Interviewer: The target is a cold shock domain-containing protein from Gammaproteobacteria: MLTAVLLTSTTSAPADDEDEDEETAEYDSDDFEEGTVKWFNTKKGYGFITRDQGDDIFVHFRNIKGQGRRSLNDGQKVTYVVIEGDKGLQADHVSPLG

The starting binder is an antibody Fv: VH: QITLKESGPTLVKPTQTLTLTCTFSNFSLTGRGARLSWIRQPPGKALEWLALITSEDEKYNNPSLKSRLTVTKDTSKNQVVLTMTNMDPVDTATYYCARAAVLGPVKYWGQGTLVTVSS VL: DIQMTQSPSSLSTSVGDRVTITCRASQGSSAYFAWYQQKPGKAPKLLIYEAKTLHSGVASRFSGSGSGTDFTFTISSLQPEDVATYFCQQRYGNHLTFGQGTKLEIK

The predicted pose of the binder on its target:
């Protein structure tokens, strides 16, 4: 369900948000990091990014910007924000760099 | 780039209420995960976290002080206000407005304002 | 209560010496651990976050390590401009907790 909402948010009308807070809005530009996709399994819908600092961070397709079932290519340069997920740190707002 | 500045009285009498305003620029408290903290430092002593307010208007106060602290925001003015009741000489400190990253490190600090609580 | 035990409380040493400061946290993880430098009359300056990651613009002689409850901050070769008070910090939930500080001086 969350995936479906994320997949449609880039193409949908502003619509039925009771809350004026833009929780799906962009993060502050200062919160973004750069990294390189280590691998992404399109079938399973998740993968890992190697952060420029060297650690790996989890990414789910729902947290990739864009439409549809989003994916990443191995070795792709990306930007993202680090957030807390249920099982540890994960990347959010992932998009291609350059 | 991002700047924060504390303003308000520098001298307060015991029992009075302190009101401090943080005005910030090149940063809005409307972005996802955005947050702003108040932190104080008594002269020659350790930093003490006071309160946090988020872009979603979630508010968290230091438990040892929580009944004395109120934090509000006005995103149209790029301001956050700290109110601290029943001031005492022990509350004499430099008060900082600060922006913490989502994971907690504080990259941006205001210059701080010394508040003296004295008769 | 979350406690941060930082040691030593003060340290006096010579230019070029290796400096080591330790911090023990009652709880937490390296992901939420940071180190700061503070000079008299100034706000703290972030040096290291996530226990070991150097903040942008920070000299490479500064480093951090550790995990779990024990963390170490190191200056590989002390410079005159490094005279300051150093603080560890962790985030627990939505709270920030700071160490008591280590005042570093040059002999």
């Amino acid at each position: 369900m969350l995936t479906a909402v994320l997949l449609t948010s880039t193409t949908s009308a502003p619509a039925d948000d009771e809350d004026e807070d833009e929780e799906t809005a962009e993060y502050d530009s200062d919160d973004f990091e750069e990294g390189t996709v280590k691998w992404f399994n399109t079938k399973k819908g998740y993968g890992f990014i190697t952060r420029d600092q060297g650690d790996d961070i989890f990414v789910h397709f729902r947290n990739i910007k864009g439409q549809g079932r989003r994916s990443l290519n191995d070795g792709q340069k990306v930007t993202y924000v680090v957030i807390e997920g249920d099982k540890g740190l994960q990347a959010d707002h992932v998009s291609p760099l350059g | 780039q991002i700047t924060l500045k504390e303003s308000g009285p520098t001298l307060v009498k015991p029992t009075q209420t302190l009101t401090l305003t943080c005005t910030f620029s090149n940063f809005s408290l409307t972005g996802r995960g955005a947050r702003l903290s108040w932190i104080r430092q008594p002269p020659g002593k350790a930093l003490e976290w006071l309160a946090l307010i988020t872009s979603e208007d979630e508010k968290y106060n230091n438990p040892s002080l929580k009944s004395r602290l109120t934090v509000t925001k006005d995103t149209s003015k790029n301001q956050v206000v700290l109110t601290m009741t029943n001031m005492d000489p022990v509350d004499t400190a430099t008060y900082y407005c600060a922006r913490a990253a989502v994971l907690g490190p504080v990259k941006y600090w205001g210059q701080g304002t010394l508040v003296t609580v004295s008769s | 209560d979350i406690q941060m035990t930082q040691s030593p409380s003060s340290l006096s040493t010579s230019v070029g010496d290796r400096v080591t400061i330790t911090c023990r946290a009652s709880q937490g993880s390296s992901a939420y651990f940071a180190w700061y430098q503070q000079k008299p009359g100034k706000a703290p300056k972030l040096l290291i976050y996530e226990a070991k990651t150097l903040h942008s613009g920070v000299a490479s002689r500064f480093s951090g390590s550790g995990s779990g409850t024990d963390f170490t901050f190191t200056i590989s070769s002390l410079q005159p401009e490094d005279v300051a008070t150093y603080f560890c910090q962790q985030r627990y939930g939505n709270h920030l907790t700071f160490g008591q500080g280590t005042k570093l001086e040059i002999k």

How does it sit?

Designer: The heavy chain, HC, meets an acidic stretch around target D28, D30 and D31. The light chain, LC, faces target R51, Q53, D55 and E84. Numbering is sequential along each chain. However plausible, these structures and binding outcomes are all computed, not measured.

Interviewer: Each trial builds on the best design so far, the parent sequence. Does HC Y108H with LC K52N/R91K make the binder less sticky?

Designer: Yes, far less sticky, by prediction. In the parent, HC Y108 hydrogen-bonds to target D30, while LC K52 and LC R91 form salt bridges with target D55 and E84. Shorter side chains and a lost charge may undo those links, but the variant has no reliable pose, and no single substitution can be blamed.

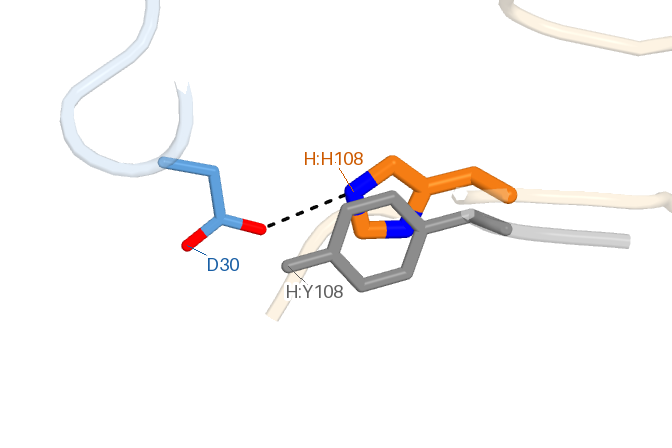
HC Y108H beside target D30, with the old side chain gray, the new one orange and target residues blue. These views use one predicted model apiece and draw its polar contacts as dashes; only those that persist from model to model count as bonds in the text.

Interviewer: Suppose HC F27V/E56S and LC R91I are present. Is it a poorer binder?

Designer: Yes, it is predicted to be poorer. The smaller HC V27 loses the phenylalanine's packing against target D28, and uncharged LC I91 gives up the salt bridge to target E84. HC position 56 has no steady contact either way. The pose also shifts, separating HC R99 from target D30.

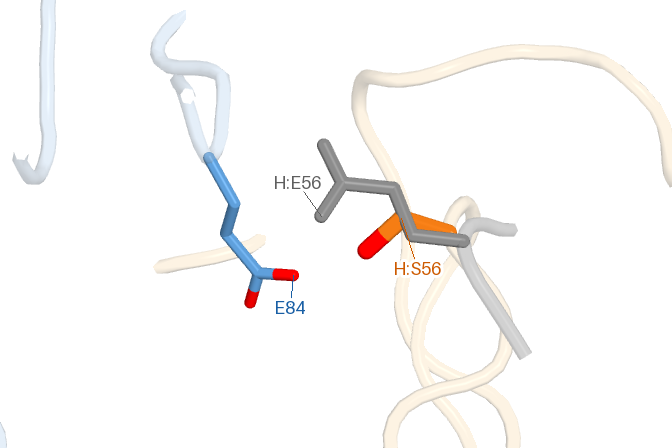
HC E56S, with the old binder overlaid on the new pose and target E84 drawn.

Interviewer: Is HC F27Y/R99M a gain or a loss for binding?

Designer: A large predicted loss. HC R99, in CDR-H3, forms salt bridges with target D28, D30 and D31. Methionine offers that cluster no positive charge, a likely reason the model finds no convincing pose, though HC F27Y may contribute.

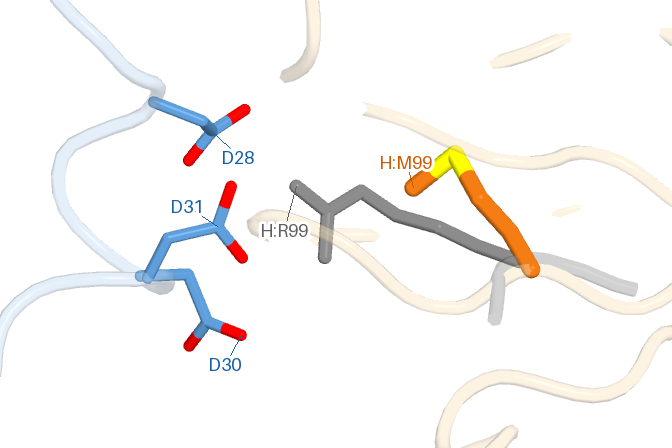
HC R99M overlaid on the parent pose, near target D28, D30 and D31.

Interviewer: With LC E50S, is the complex more or less stable?

Designer: Much less stable, as modelled. LC E50, in CDR-L2, pairs with target R51 and hydrogen-bonds to target Q53, despite lying near the like charges of target E33 and D55. Serine yields no dependable pose, so I infer that those bonds outweigh the repulsion.

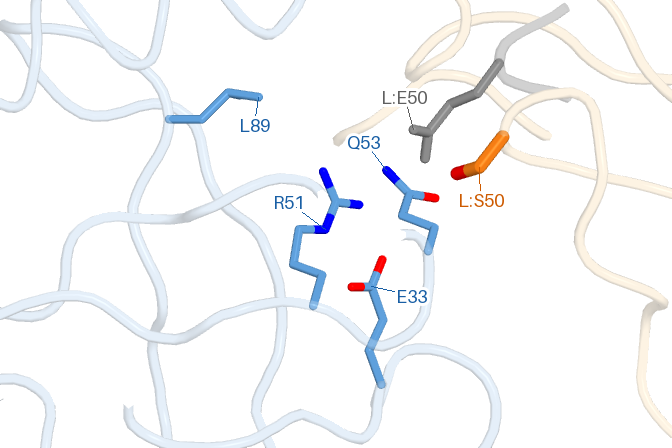
LC E50S among target E33, R51, Q53 and L89.

Interviewer: Which binds more tightly, HC R32W/R99K or the parent sequence?

Designer: The parent, by a wide computed margin. HC R32 rests against target Y27, hydrogen-bonds to it and pairs with target D92. Tryptophan cannot supply that charge, while lysine at HC 99 stays positive but lacks arginine's broad, forked tip. Either could matter, and the variant's placement is uncertain.

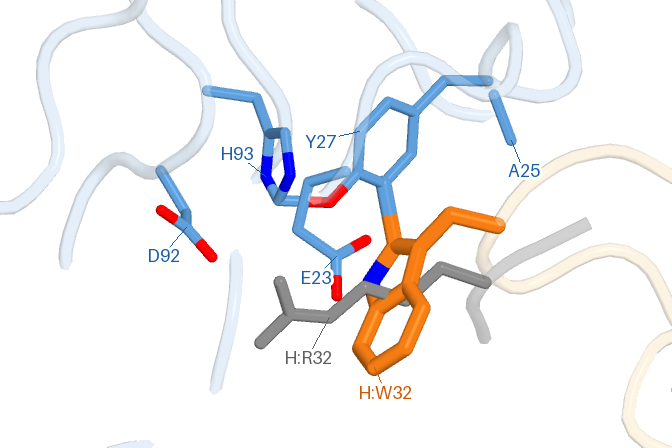
HC R32W near target A25, Y27, D92 and H93.

Interviewer: Is binding preserved with HC E56H?

Designer: No, predicted binding is reduced. HC E56, in CDR-H2, has no steady partner, and histidine only grazes target D21. The pose shifts, and both HC I2 and HC R99 lose contact with target D30. The local contacts don't explain why.

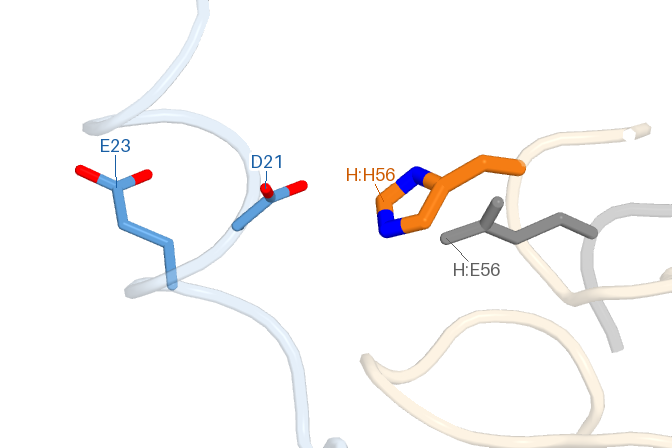
HC E56H with target D21 and E23.

Interviewer: Does HC S28V/R99H make the binder less sticky?

Designer: Yes, far less so in the prediction. HC S28 only brushes target D28, whereas HC R99 engages the aspartate cluster. Histidine is shorter and mostly neutral, making it the likelier cause, but there is no trustworthy pose and the substitutions aren't separated.

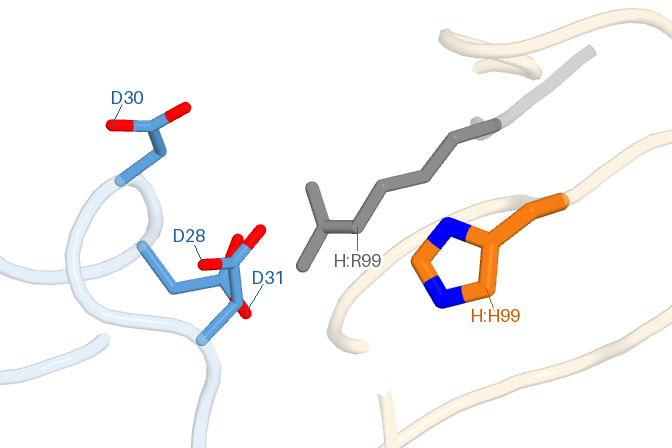
HC R99H with target D28, D30 and D31.

Interviewer: Suppose it carries HC R99N and LC K52R. Does it become a poorer binder?

Designer: Yes, a much poorer one is expected. Arginine at LC 52 could in principle still pair with target D55, but short, neutral asparagine at HC 99 cannot form salt bridges. No clear pose emerges to confirm either idea.

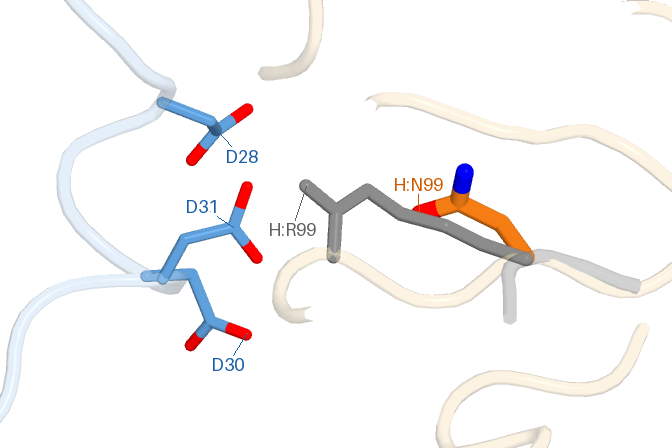
HC R99N overlaid on the parent pose, beside target D28, D30 and D31.

Interviewer: Is HC R32T/R99Y with LC Y32L a gain or a loss?

Designer: A heavy loss, as computed. Both HC substitutions remove charges that face target aspartates, and leucine lacks the hydroxyl that can hydrogen-bond LC Y32 to target E84. The variant has no settled pose, and each substitution's share is unknown.

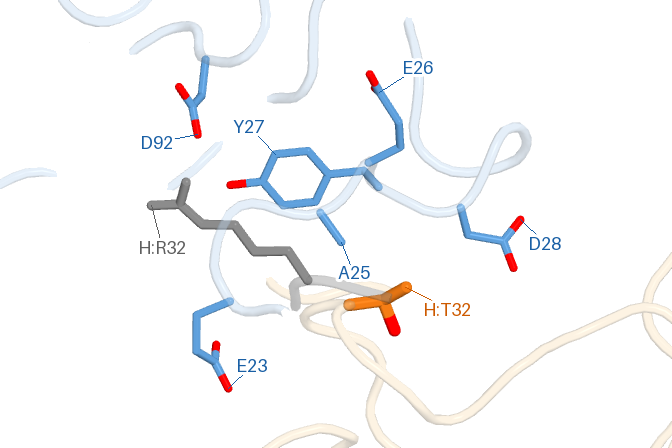
HC R32T overlaid on the parent pose, near target E26, Y27, D28 and D92.

Interviewer: If HC E56N goes in, is the complex more or less stable?

Designer: About equally stable in the model. Neither side chain holds a steady contact, although HC I2 slips off target D30. The negative charge at HC 56 therefore seems dispensable, and its loss alone is unlikely to explain the histidine result. The starting design remains the parent sequence.

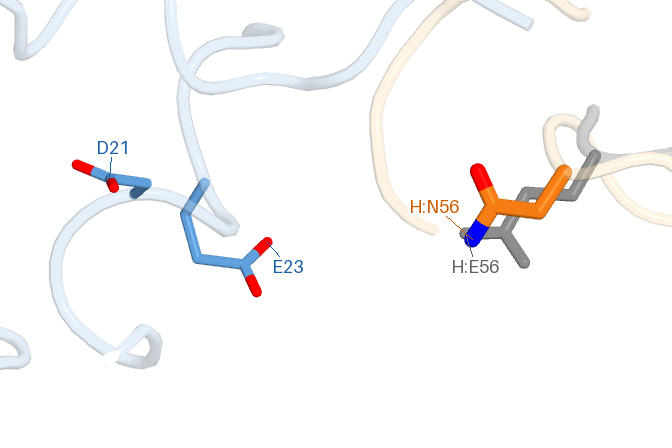
HC E56N with target D21 and E23.

Interviewer: Compare HC F27L/G33N plus LC Y32W with the parent. Which binds more tightly?

Designer: The parent is predicted to. HC L27 loses target D28, and LC W32 trades the hydrogen bond to target E84 for packing against target L89. HC N33 and HC V102 settle against target Y27 and I83, respectively, but the shifted pose pulls HC L103 off target L89 and HC R99 off target D30. The new packing apparently doesn't repay the losses.

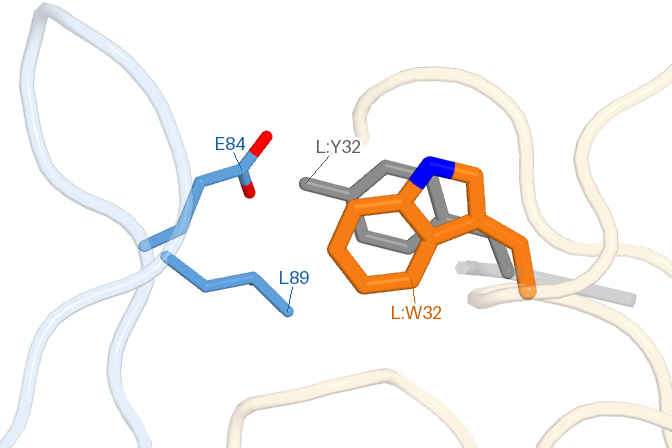
LC Y32W with target E84 and L89.

Interviewer: Is binding preserved with LC T53H?

Designer: Preserved and improved, by prediction. Threonine at this CDR-L2 position simply leans on target Q53. Histidine keeps that contact and hydrogen-bonds to target Q53 and D55, probably because its ring nitrogens reach farther. LC A31 also comes to rest on target L89. This variant becomes the parent sequence.

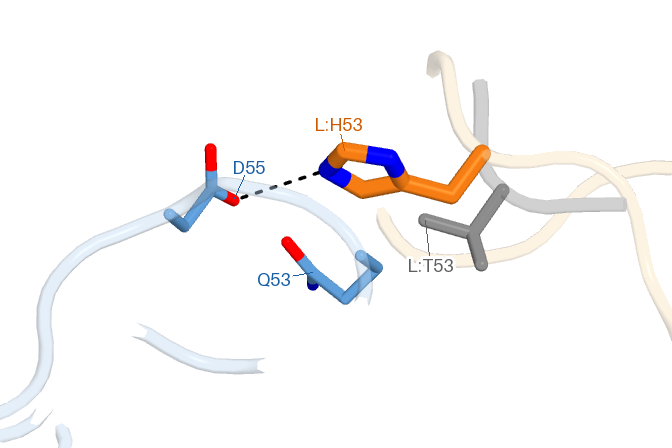
LC T53H with target Q53 and D55.

Interviewer: Does adding HC S28R/R99W make it less sticky?

Designer: Yes, far less sticky, as modelled. Bulky, neutral tryptophan cannot replace the salt bridges of HC R99, and no credible pose appears. A new arginine at HC 28, a position beside target D28, doesn't rescue the variant, which suggests that the placement of the charge matters.

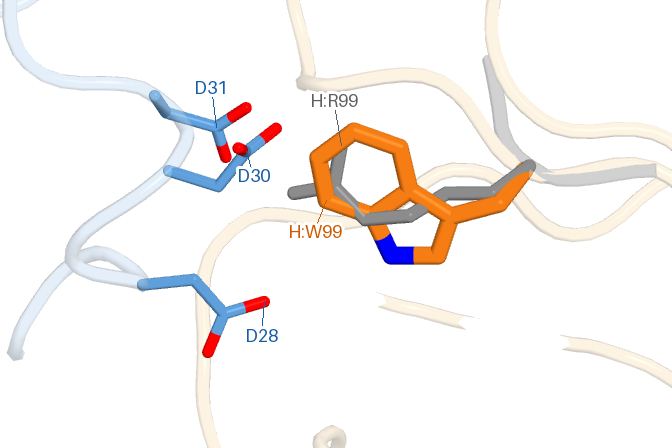
HC R99W overlaid on the parent pose, near target D28, D30 and D31.

Interviewer: Suppose HC G31S/A100L goes in. Is it a poorer binder?

Designer: No, a better one is predicted. Glycine at HC 31 only skims target E26 and D28, while serine supplies a side chain that fits against D28. HC 100 has no steady target contact before or after, though leucine might influence the loop's shape. HC F27 loses its packing on target D28, HC R99 its salt bridge there, and LC A31 its contact with target L89, so contacts only partly explain the gain. Both substitutions carry forward.

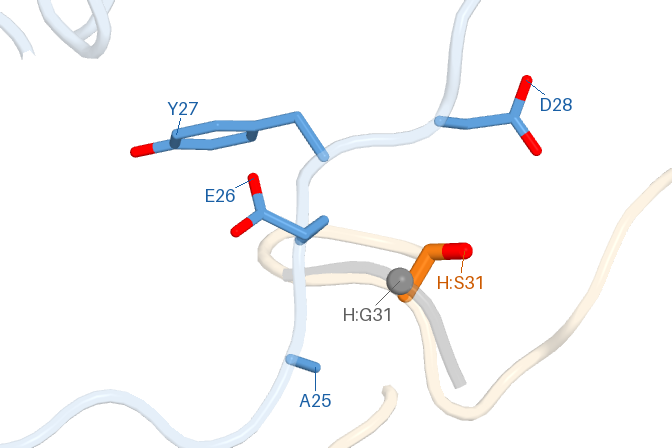
HC G31S beside target A25, E26, Y27 and D28.

Interviewer: Is HC N26Y/V102L with LC Y32K a gain or a loss?

Designer: A predicted gain. In CDR-H3, HC V102 lies against target D31 and I83, while the longer leucine reaches target Y27, D31 and V81. LC K32 replaces tyrosine's hydrogen bond and packing at target E84 with a salt bridge, and LC A31 regains target L89. HC 26 only grazes target D28 either way. Both packing and charge pairing may help, but neither is isolated. All three substitutions are kept.

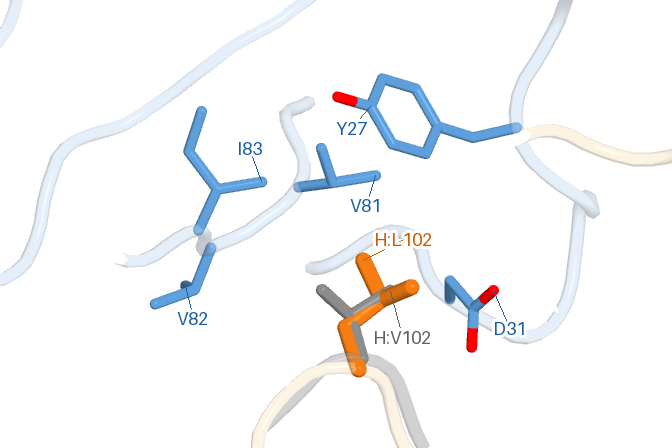
HC V102L among target Y27, D31, V81, V82 and I83.

Interviewer: Which design ranks best overall?

Designer: The one carrying HC N26Y/G31S/A100L/V102L and LC Y32K/T53H. It is predicted to bind far better than the start, with a confidently modelled interface.

Its sequence is: VH: QITLKESGPTLVKPTQTLTLTCTFSYFSLTSRGARLSWIRQPPGKALEWLALITSEDEKYNNPSLKSRLTVTKDTSKNQVVLTMTNMDPVDTATYYCARLALLGPVKYWGQGTLVTVSS VL: DIQMTQSPSSLSTSVGDRVTITCRASQGSSAKFAWYQQKPGKAPKLLIYEAKHLHSGVASRFSGSGSGTDFTFTISSLQPEDVATYFCQQRYGNHLTFGQGTKLEIK

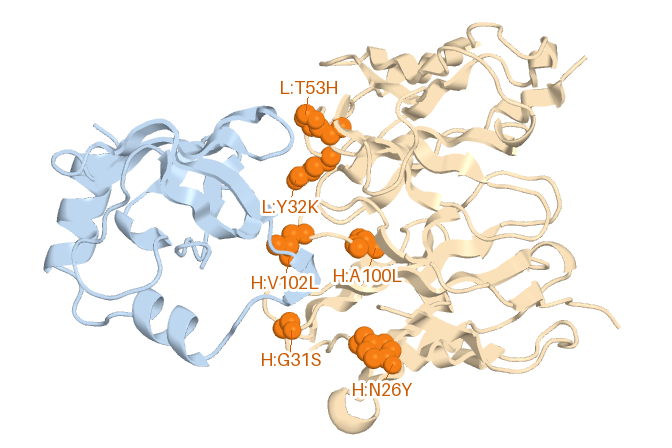
The final complex, with the target pale blue, the binder pale orange and side chains that differ from the start as orange spheres.

Interviewer: What does this target want from a binder?

Designer: The predictions favor well-placed positive charges against its acids: HC R99 at target D31, HC K107 at D30, HC R32 at D92, LC K32 at E84 and LC K52 at D55. They also favor keeping acidic LC E50 opposite target R51.

Around those pairs, they favor hydrogen-bonding rings, with LC H53 at target Q53 and D55 and HC Y108 at target D30. The best design also places a small serine at HC 31 against target D28, and leucines at HC 102 and 103 over target Y27, V81, V82 and L89.

They disfavor serine at LC 50, histidine at HC 56, and combinations that give up the polar contacts to target E84. Every variant replacing HC R99, even with lysine, is predicted to bind far worse. Each carries other substitutions too, but that consistency argues for keeping the arginine.